Reading a minor tail protein through antibody variants

Our target is a minor tail protein from an unclassified member of the Caudoviricetes, the tailed phages.

Target sequence: MELTWLQGAREELATLDEPLRSAVESEAATMFADSAPAAAFISAPSIMTVELPCGVEIDFEEAEEGCRVVHVTI

Starting antibody, heavy-chain and light-chain variable domains, each numbered sequentially from its own first residue: VH: QVQLVQSGAEVKKPGASVKVSCRASGYTIADYAVHWVRQAPGQGLEWMGWSLAEKRLKNYTQKFQGRVTLTTDTSINTAYMELSRLRPDDTAVYYCARGLFELEPYGGMAPWGQGTLVTVSS VL: QSVLTQPPSASGSPGQSVTISCTGTSNNIGGFDYVSWYQHHPGKAPKLMIYEVSKRASGVPDRFSGSKSGNTASLTVSGLQAEDEADYYCNSLDSSNGQVFGGGTKLTVL

Folding the sequences together gives this model.
Amino acid sequence: MELTWLQGAREELATLDEPLRSAVESEAATMFADSAPAAAFISAPSIMTVELPCGVEIDFEEAEEGCRVVHVTI
Amino acid sequence: QVQLVQSGAEVKKPGASVKVSCRASGYTIADYAVHWVRQAPGQGLEWMGWSLAEKRLKNYTQKFQGRVTLTTDTSINTAYMELSRLRPDDTAVYYCARGLFELEPYGGMAPWGQGTLVTVSS
Amino acid sequence: QSVLTQPPSASGSPGQSVTISCTGTSNNIGGFDYVSWYQHHPGKAPKLMIYEVSKRASGVPDRFSGSKSGNTASLTVSGLQAEDEADYYCNSLDSSNGQVFGGGTKLTVL
Repeated sequence: MELTWLQGAREELATLDEPLRSAVESEAATMFADSAPAAAFISAPSIMTVELPCGVEIDFEEAEEGCRVVHVTI
Repeated sequence: QVQLVQSGAEVKKPGASVKVSCRASGYTIADYAVHWVRQAPGQGLEWMGWSLAEKRLKNYTQKFQGRVTLTTDTSINTAYMELSRLRPDDTAVYYCARGLFELEPYGGMAPWGQGTLVTVSS
Repeated sequence: QSVLTQPPSASGSPGQSVTISCTGTSNNIGGFDYVSWYQHHPGKAPKLMIYEVSKRASGVPDRFSGSKSGNTASLTVSGLQAEDEADYYCNSLDSSNGQVFGGGTKLTVL
């Protein structure tokens, strides 16, 4: 599964200090590795929020070749 | 018996935050979505969001994005809704409600908690 | 402003039928089969009556029925009884806002 980050989300990610920034990147990569977190739901909303193990929330949407992160929230 | 019991009424000043609890009995809270819905005086029902702890998945209405945080403590079978930067028009009764089906956040909400009055005034 | 439009009030005499409409768009009622209806008596928690457009919740009498056509969902209450006097809200999955409620309909039994 491809995971991409919109420009706004990349800017939000960049505001995080290490080690939290790296945790967000690695945990998101792991969580989206095989499928989107909402893939089991029929008619899911286009934008959903997932809570990463580190406690950071990310908003994502499904795209043709995978998922896109649209926001990062602390 | 499946039941949701909420924390008691709160009085807050503008700018503060409130955290309402919703304790489940008769089922494992992590396995079902927990919805949050409010009703301001003289107004209709307003959906705020849901969380599904088993999947670490949440959905918020756009209006509350950035101000509402939904969390779950599975060790005490309790969900929480925290609303920050309170304004007087956040005065409402806040309800939690369970999604009907395990791991399925859509389809309906039952049962509901008894509601928690949050009053925001200076 | 509610996303789904309901009439503010409806009324009927005991034994009659009343239909409450709930109109949205292709982004909610028209696009998904996740419409639910709630009965709300003042001072109580809302009660689920109908889910997935037309399925009755446990313990709800069969005089309550739901349907939809295009962007409009309907709740029909037949054989009206005094205890049916309440506020009724529709809810739908929405592609942008998660879930959305209608503005509510006050049903009066005359």

Every structure and every binding verdict below is computed; none of it has been measured.

1. Heavy-chain L52, in CDR-H2, only brushes the target's F41, and light-chain L93, in CDR-L3, has no steady contact. If we swap in the heavy-chain L52→I, light-chain L93→G variant, is the binder predicted to hold onto the target any differently?
Result: Not really; predicted binding is about the same, and the starting design remains the parent sequence. I52 still brushes F41, and G93 still finds nothing steady. Probably too little contact was at stake to matter.

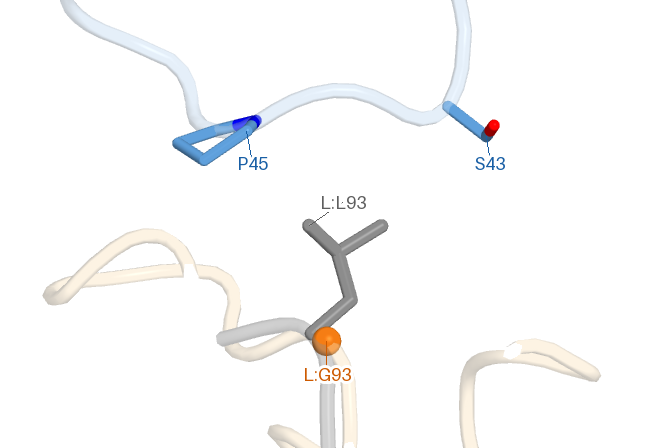
Light-chain L93→G near target S43 and P45, with the old side chain gray, the new one orange and the target's residues blue. Dashes in these pictures mark polar contacts in a single prediction; the discussion ignores those that don't recur across predictions.

2. Heavy-chain R56, in CDR-H2, packs against the target's E51 and pairs with it backbone to backbone. Heavy-chain L103, in CDR-H3, grazes F41. For predicted binding, is the heavy-chain R56→E, heavy-chain L103→H variant an upgrade or a downgrade?
Result: A downgrade, and a large one; the parent sequence stays. The model no longer settles on a reliable placement, so there are no new contacts to read. One likely reason is that E56 sets a negative charge against the negative E51, though H103 may share the blame.

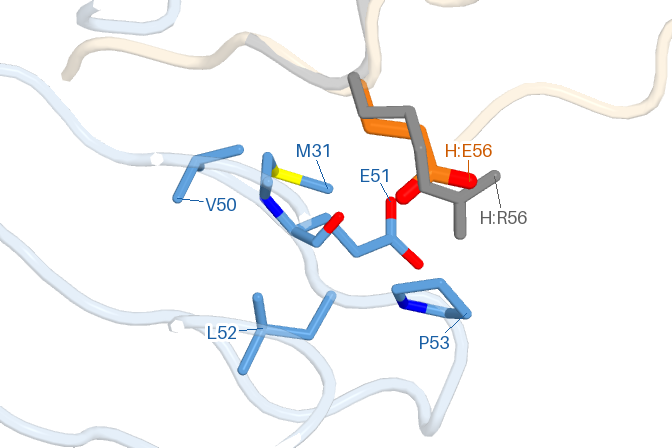
Heavy-chain R56→E laid onto the earlier design's pose, near target M31, V50, E51, L52 and P53.

3. Back to heavy-chain L52, brushing F41, now joined by heavy-chain Y106 in CDR-H3, which packs on the target's F41, I42, A44 and P45. Would one anticipate the heavy-chain L52→M, heavy-chain Y106→W variant to bind less well than the parent sequence?
Result: No, comparable binding is predicted, and the parent sequence is kept. M52 has no steady contact. W106 packs on A44, P45 and M48, and its side chain hydrogen-bonds to the backbone of S43; light-chain Y34 now packs on S43 too. Position 106 perhaps tolerates the swap because it keeps a large aromatic ring.

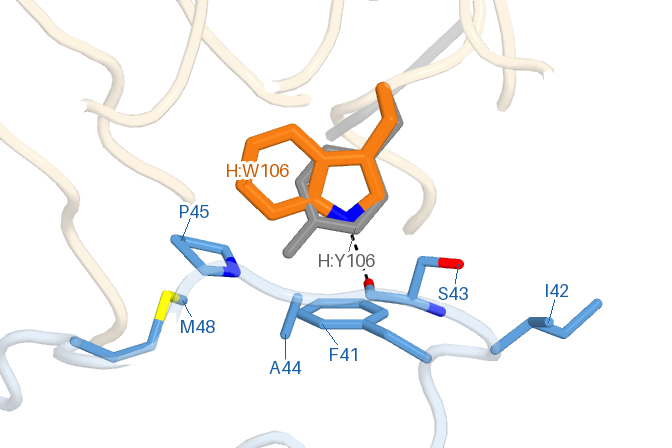
Heavy-chain Y106→W near target F41, I42, S43, A44, P45 and M48.

4. Light-chain Y34, in CDR-L1, lightly touches the target's I42, while light-chain L93 has no steady partner. Could you give a verdict on light-chain Y34→M with light-chain L93→I: a help, a hindrance, or neither for predicted binding?
Result: Neither, really; the parent sequence stands. M34 now packs on I42, I93 on S43, and heavy-chain W50 on F41. Against that, heavy-chain K58, N59 and Y60 lose packing on E57, M48 and T49 respectively. The gains and losses may simply offset one another.

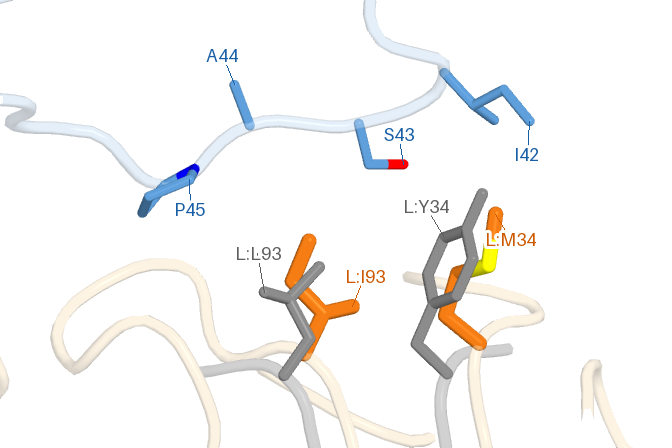
Light-chain L93→I and Y34→M near target I42, S43, A44 and P45.

5. Heavy-chain R56 packs on and pairs with the target's E51; heavy-chain Y106 covers F41, I42, A44 and P45. If we swap in the heavy-chain R56→G, heavy-chain Y106→A variant, is the binder predicted to hold on any differently?
Result: Yes, it loses hold by a wide margin, and the parent sequence is kept. The predicted complex is too uncertain for its contacts to be trusted. Two large side chains are cut to almost nothing, which plausibly strips away packing, but the pair cannot tell us which loss weighs more.

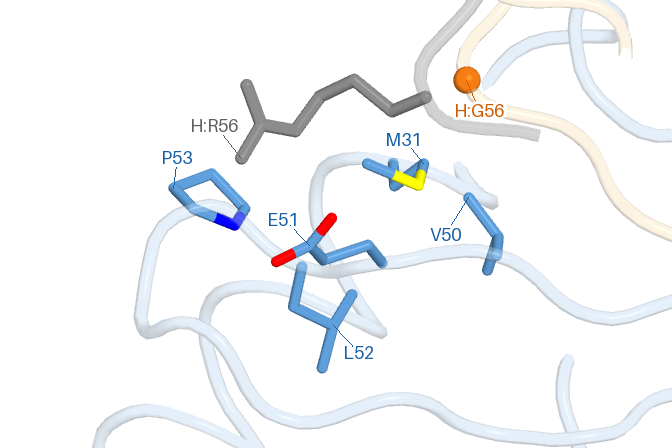
Heavy-chain R56→G near target M31, V50, E51, L52 and P53.

6. Heavy-chain K58, in CDR-H2, pairs backbone to backbone with the target's T49, packs on T49 and E57, and forms salt bridges with E51 and E57. Light-chain A57, in CDR-L2, has no steady contact. For predicted binding, is the heavy-chain K58→I, light-chain A57→P variant an upgrade or a downgrade?
Result: Neither; a sideways move, so the parent sequence stays. I58 gives up both salt bridges but keeps the backbone pairing and the packing on T49. P57 touches nothing steadily, and heavy-chain N59 loses its hydrogen bond to the backbone of I47. The retained contacts may be enough to hold the strand in place.

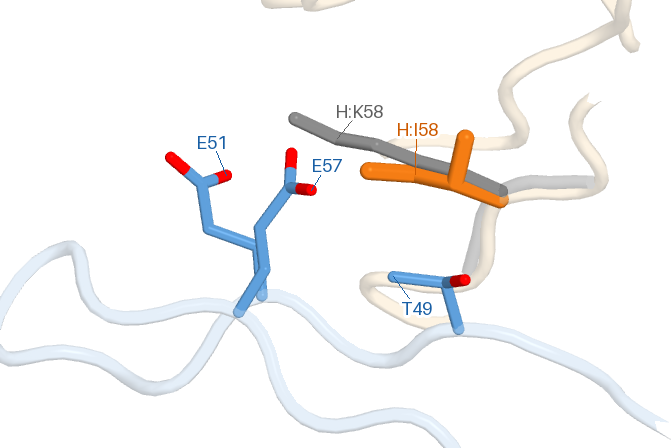
Heavy-chain K58→I near target T49, E51 and E57.

7. Light-chain F32, in CDR-L1, skims the target's S43, and light-chain S95, in CDR-L3, pairs backbone to backbone with S46. Would one anticipate the light-chain F32→Y, light-chain S95→G variant to bind less well than the parent sequence?
Result: No, comparable binding is predicted, and nothing is carried forward. Y32 skims I42 and P45 instead, while G95 keeps the pairing with S46. That makes sense if the contact at 95 belongs to the backbone, which glycine also has.

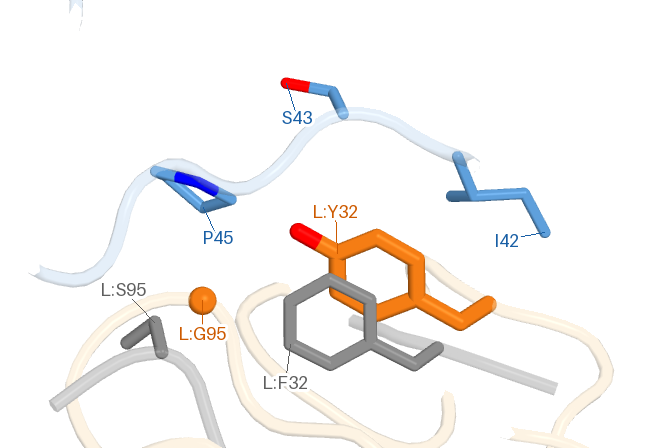
Light-chain S95→G and F32→Y near target I42, S43 and P45.

8. Heavy-chain L57, in CDR-H2, packs on the target's P37, A38, F41, M48 and F60. Light-chain L93 has no steady contact. What is your verdict on heavy-chain L57→S with light-chain L93→A: a help, a hindrance, or neither for predicted binding?
Result: A hindrance, and a severe one; the parent sequence stays. The model offers no dependable pose. The likeliest reason is that a small, polar serine cannot fill a greasy pocket that leucine did, though A93 was changed alongside it.

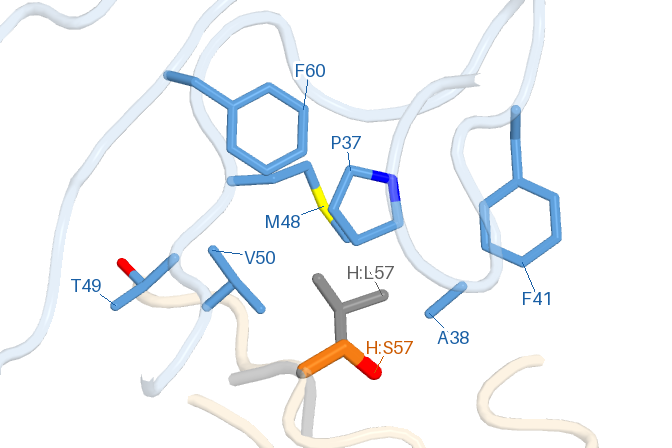
Heavy-chain L57→S near target P37, A38, F41, M48, T49, V50 and F60.

9. Light-chain F32 skims the target's S43, and light-chain Y34 lightly touches I42. If we swap in the light-chain F32→T, light-chain Y34→H variant, is the binder predicted to hold on any differently?
Result: Not really; same as before, and the parent sequence is kept. Neither T32 nor H34 has a steady contact. Since both light touches vanish at no clear predicted cost, they were probably contributing little.

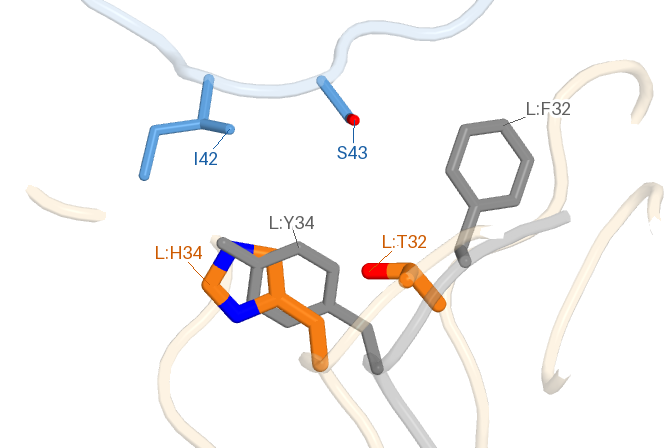
Light-chain Y34→H and F32→T near target I42 and S43.

10. Heavy-chain L52 brushes the target's F41, and light-chain G98, in CDR-L3, just reaches P45. For predicted binding, is the heavy-chain L52→R, light-chain G98→H variant an upgrade or a downgrade?
Result: A downgrade, a clear one; the parent sequence stays. R52 still only brushes F41, and H98 has no steady contact. Light-chain N97 gains packing and a hydrogen bond at S46, but light-chain S95 loses its backbone pairing there, and heavy-chain N59 loses its bond to the backbone of I47. Perhaps the bulkier H98 disturbs its loop, but R52 cannot be ruled out.

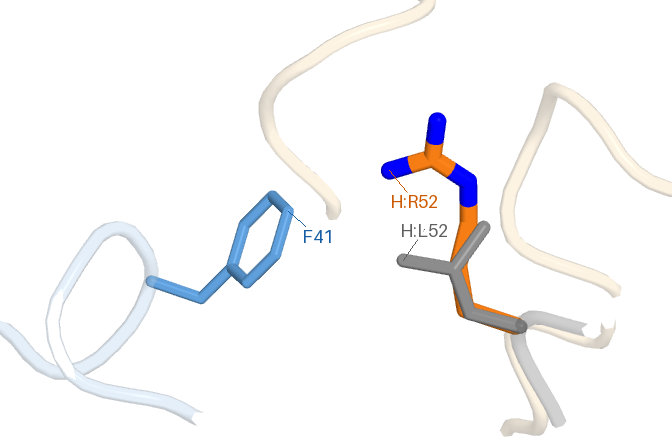
Heavy-chain L52→R near target F41.

11. Heavy-chain L103, in CDR-H3, grazes the target's F41; light-chain Y34 lightly touches I42. Would one anticipate the heavy-chain L103→V, light-chain Y34→H variant to bind less well than the parent sequence?
Result: No, comparable binding is predicted, and the parent sequence remains. V103 still grazes F41, and H34 now grazes S43. Valine is smaller than leucine but just as nonpolar, which probably suits so slight a contact.

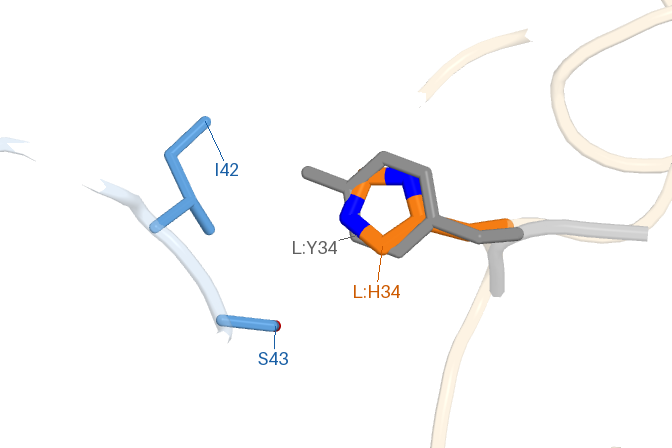
Light-chain Y34→H near target I42 and S43.

12. Heavy-chain K58 again: backbone pairing with the target's T49, packing on T49 and E57, salt bridges with E51 and E57. Light-chain L93 still has no steady contact. What is your verdict on heavy-chain K58→Q with light-chain L93→P: a help, a hindrance, or neither for predicted binding?
Result: A hindrance, by a large margin; the parent sequence stays. No trustworthy pose emerges. Q58 loses the positive charge, yet I58 lost it too without clear predicted harm, so charge alone is a poor explanation. Rigid P93 may have upset its loop; the pair leaves this open.

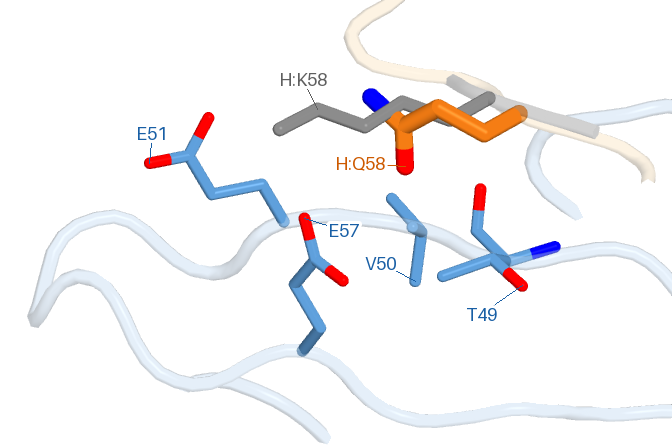
Heavy-chain K58→Q near target T49, V50, E51 and E57.

13. Heavy-chain E104, in CDR-H3, lightly touches the target's A40 and F41, beside heavy-chain Y106 with its packing on F41, I42, A44 and P45. If we swap in the heavy-chain E104→D, heavy-chain Y106→F variant, is the binder predicted to hold on any differently?
Result: Not really; about the same, and the parent sequence is kept. D104 has no steady contact, F106 packs on F41 alone, and heavy-chain N59 loses its packing on M48. The surviving aromatic ring on F41 may be what limits the damage.

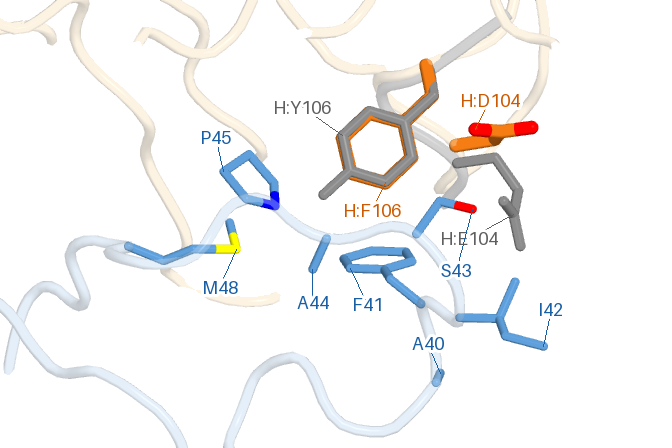
Heavy-chain Y106→F and E104→D near target A40, F41, I42, S43, A44, P45 and M48.

14. Heavy-chain L57 fills the patch formed by the target's P37, A38, F41, M48 and F60, and light-chain S95 pairs backbone to backbone with S46. For predicted binding, is the heavy-chain L57→I, light-chain S95→N variant an upgrade or a downgrade?
Result: A downgrade, plain but short of a collapse; the parent sequence stays. I57 packs only on P37 and F41, while N95 keeps its pairing. Isoleucine is just as greasy but differently branched, so a poorer fit is the likely reason, though N95 is not cleared.

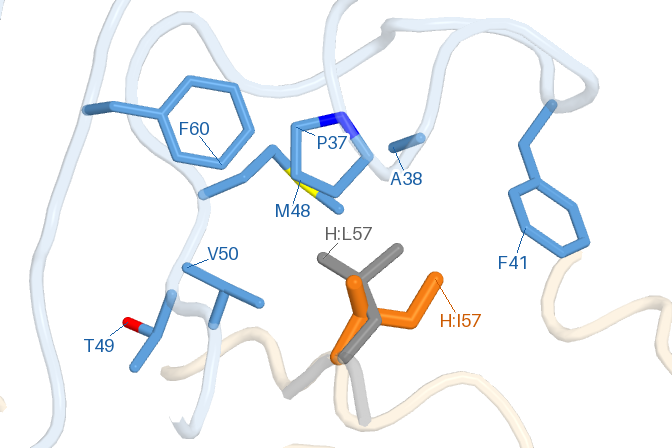
Heavy-chain L57→I near target P37, A38, F41, M48, T49, V50 and F60.

15. Heavy-chain Y106 packs on the target's F41, I42, A44 and P45, and light-chain F32 skims S43. Would one anticipate the heavy-chain Y106→F, light-chain F32→A variant to bind less well than the parent sequence?
Result: No; better binding is predicted, by a plain margin, and both changes carry forward into a new parent sequence. F106 packs on F41, A44 and P45, A32 still skims S43, and light-chain Y34 now packs on S43, while heavy-chain N59 loses M48. Phenylalanine may suit this nonpolar patch, but the contacts don't fully explain the gain, and neither change can claim it alone.

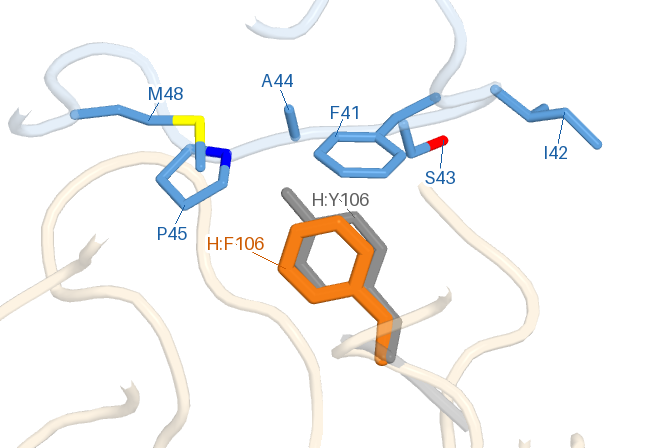
Heavy-chain Y106→F near target F41, I42, S43, A44, P45 and M48.

16. In this new parent sequence, heavy-chain K58 pairs with the target's T49 through the backbone, packs on T49, E51 and E57, and bridges to both glutamates. Light-chain S95 has two backbone hydrogen bonds to S46. What is your verdict on heavy-chain K58→M with light-chain S95→K: a help, a hindrance, or neither for predicted binding?
Result: A help, again by a plain margin; both changes carry forward. M58 keeps the backbone pairing and all the packing but loses the salt bridges, and K95 keeps both backbone bonds. Heavy-chain R56 gains a salt bridge with E51, while L57 loses A38. That new charge pairing may compensate for the lost ones, but credit cannot be divided between the two changes.

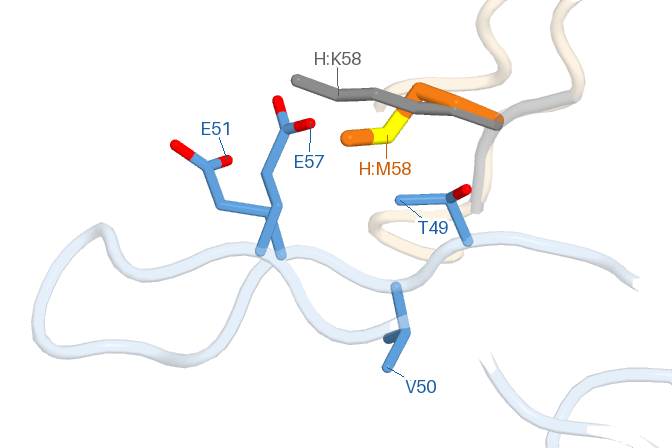
Heavy-chain K58→M near target T49, V50, E51 and E57.

The best design of the run is this last variant, carrying heavy-chain Y106→F and K58→M with light-chain F32→A and S95→K. It is predicted to bind far better than the starting antibody, with moderate confidence in the modelled interface.

Best design, heavy-chain and light-chain variable domains: VH: QVQLVQSGAEVKKPGASVKVSCRASGYTIADYAVHWVRQAPGQGLEWMGWSLAEKRLMNYTQKFQGRVTLTTDTSINTAYMELSRLRPDDTAVYYCARGLFELEPFGGMAPWGQGTLVTVSS VL: QSVLTQPPSASGSPGQSVTISCTGTSNNIGGADYVSWYQHHPGKAPKLMIYEVSKRASGVPDRFSGSKSGNTASLTVSGLQAEDEADYYCNSLDKSNGQVFGGGTKLTVL

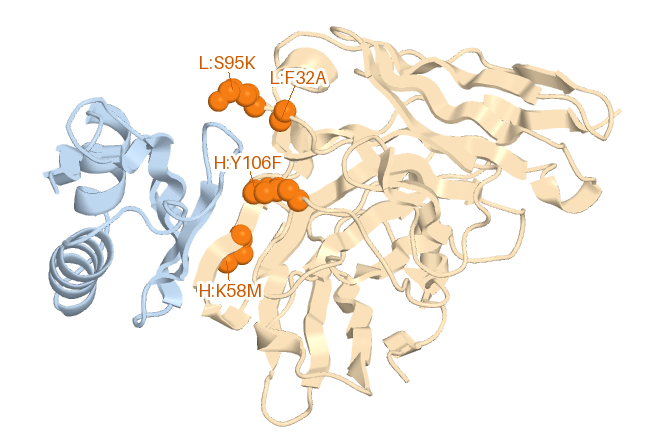
The whole final complex, target pale blue and binder pale orange, with the side chains that differ from the start shown as orange spheres.

So what does this target want from a binder? The predictions favor a heavy-chain CDR-H2 lying along the target's T49 to E51 strand. At 57 they favor leucine, filling the patch around P37, F41, M48 and F60; serine and isoleucine both came with losses. At 56 they favor arginine beside E51; glutamate and glycine came with collapses, each alongside a second change. Position 58 is less settled: lysine, isoleucine and methionine all keep the backbone pairing with T49, and glutamine's failure is clouded by its partner.

In CDR-H3, the predictions favor an aromatic side chain at 106 against F41, A44 and P45, with phenylalanine in the best design. Alanine is best avoided there, though it was tried only with R56→G.

The light chain looks more forgiving. Positions 32 and 34 accept varied side chains, and 95 chiefly supplies backbone bonds to S46, with lysine present in the best design. More doubtful are proline at 93, histidine at 98 and, on the heavy chain, arginine at 52: each appeared in a weaker predicted binder, and none was tested alone.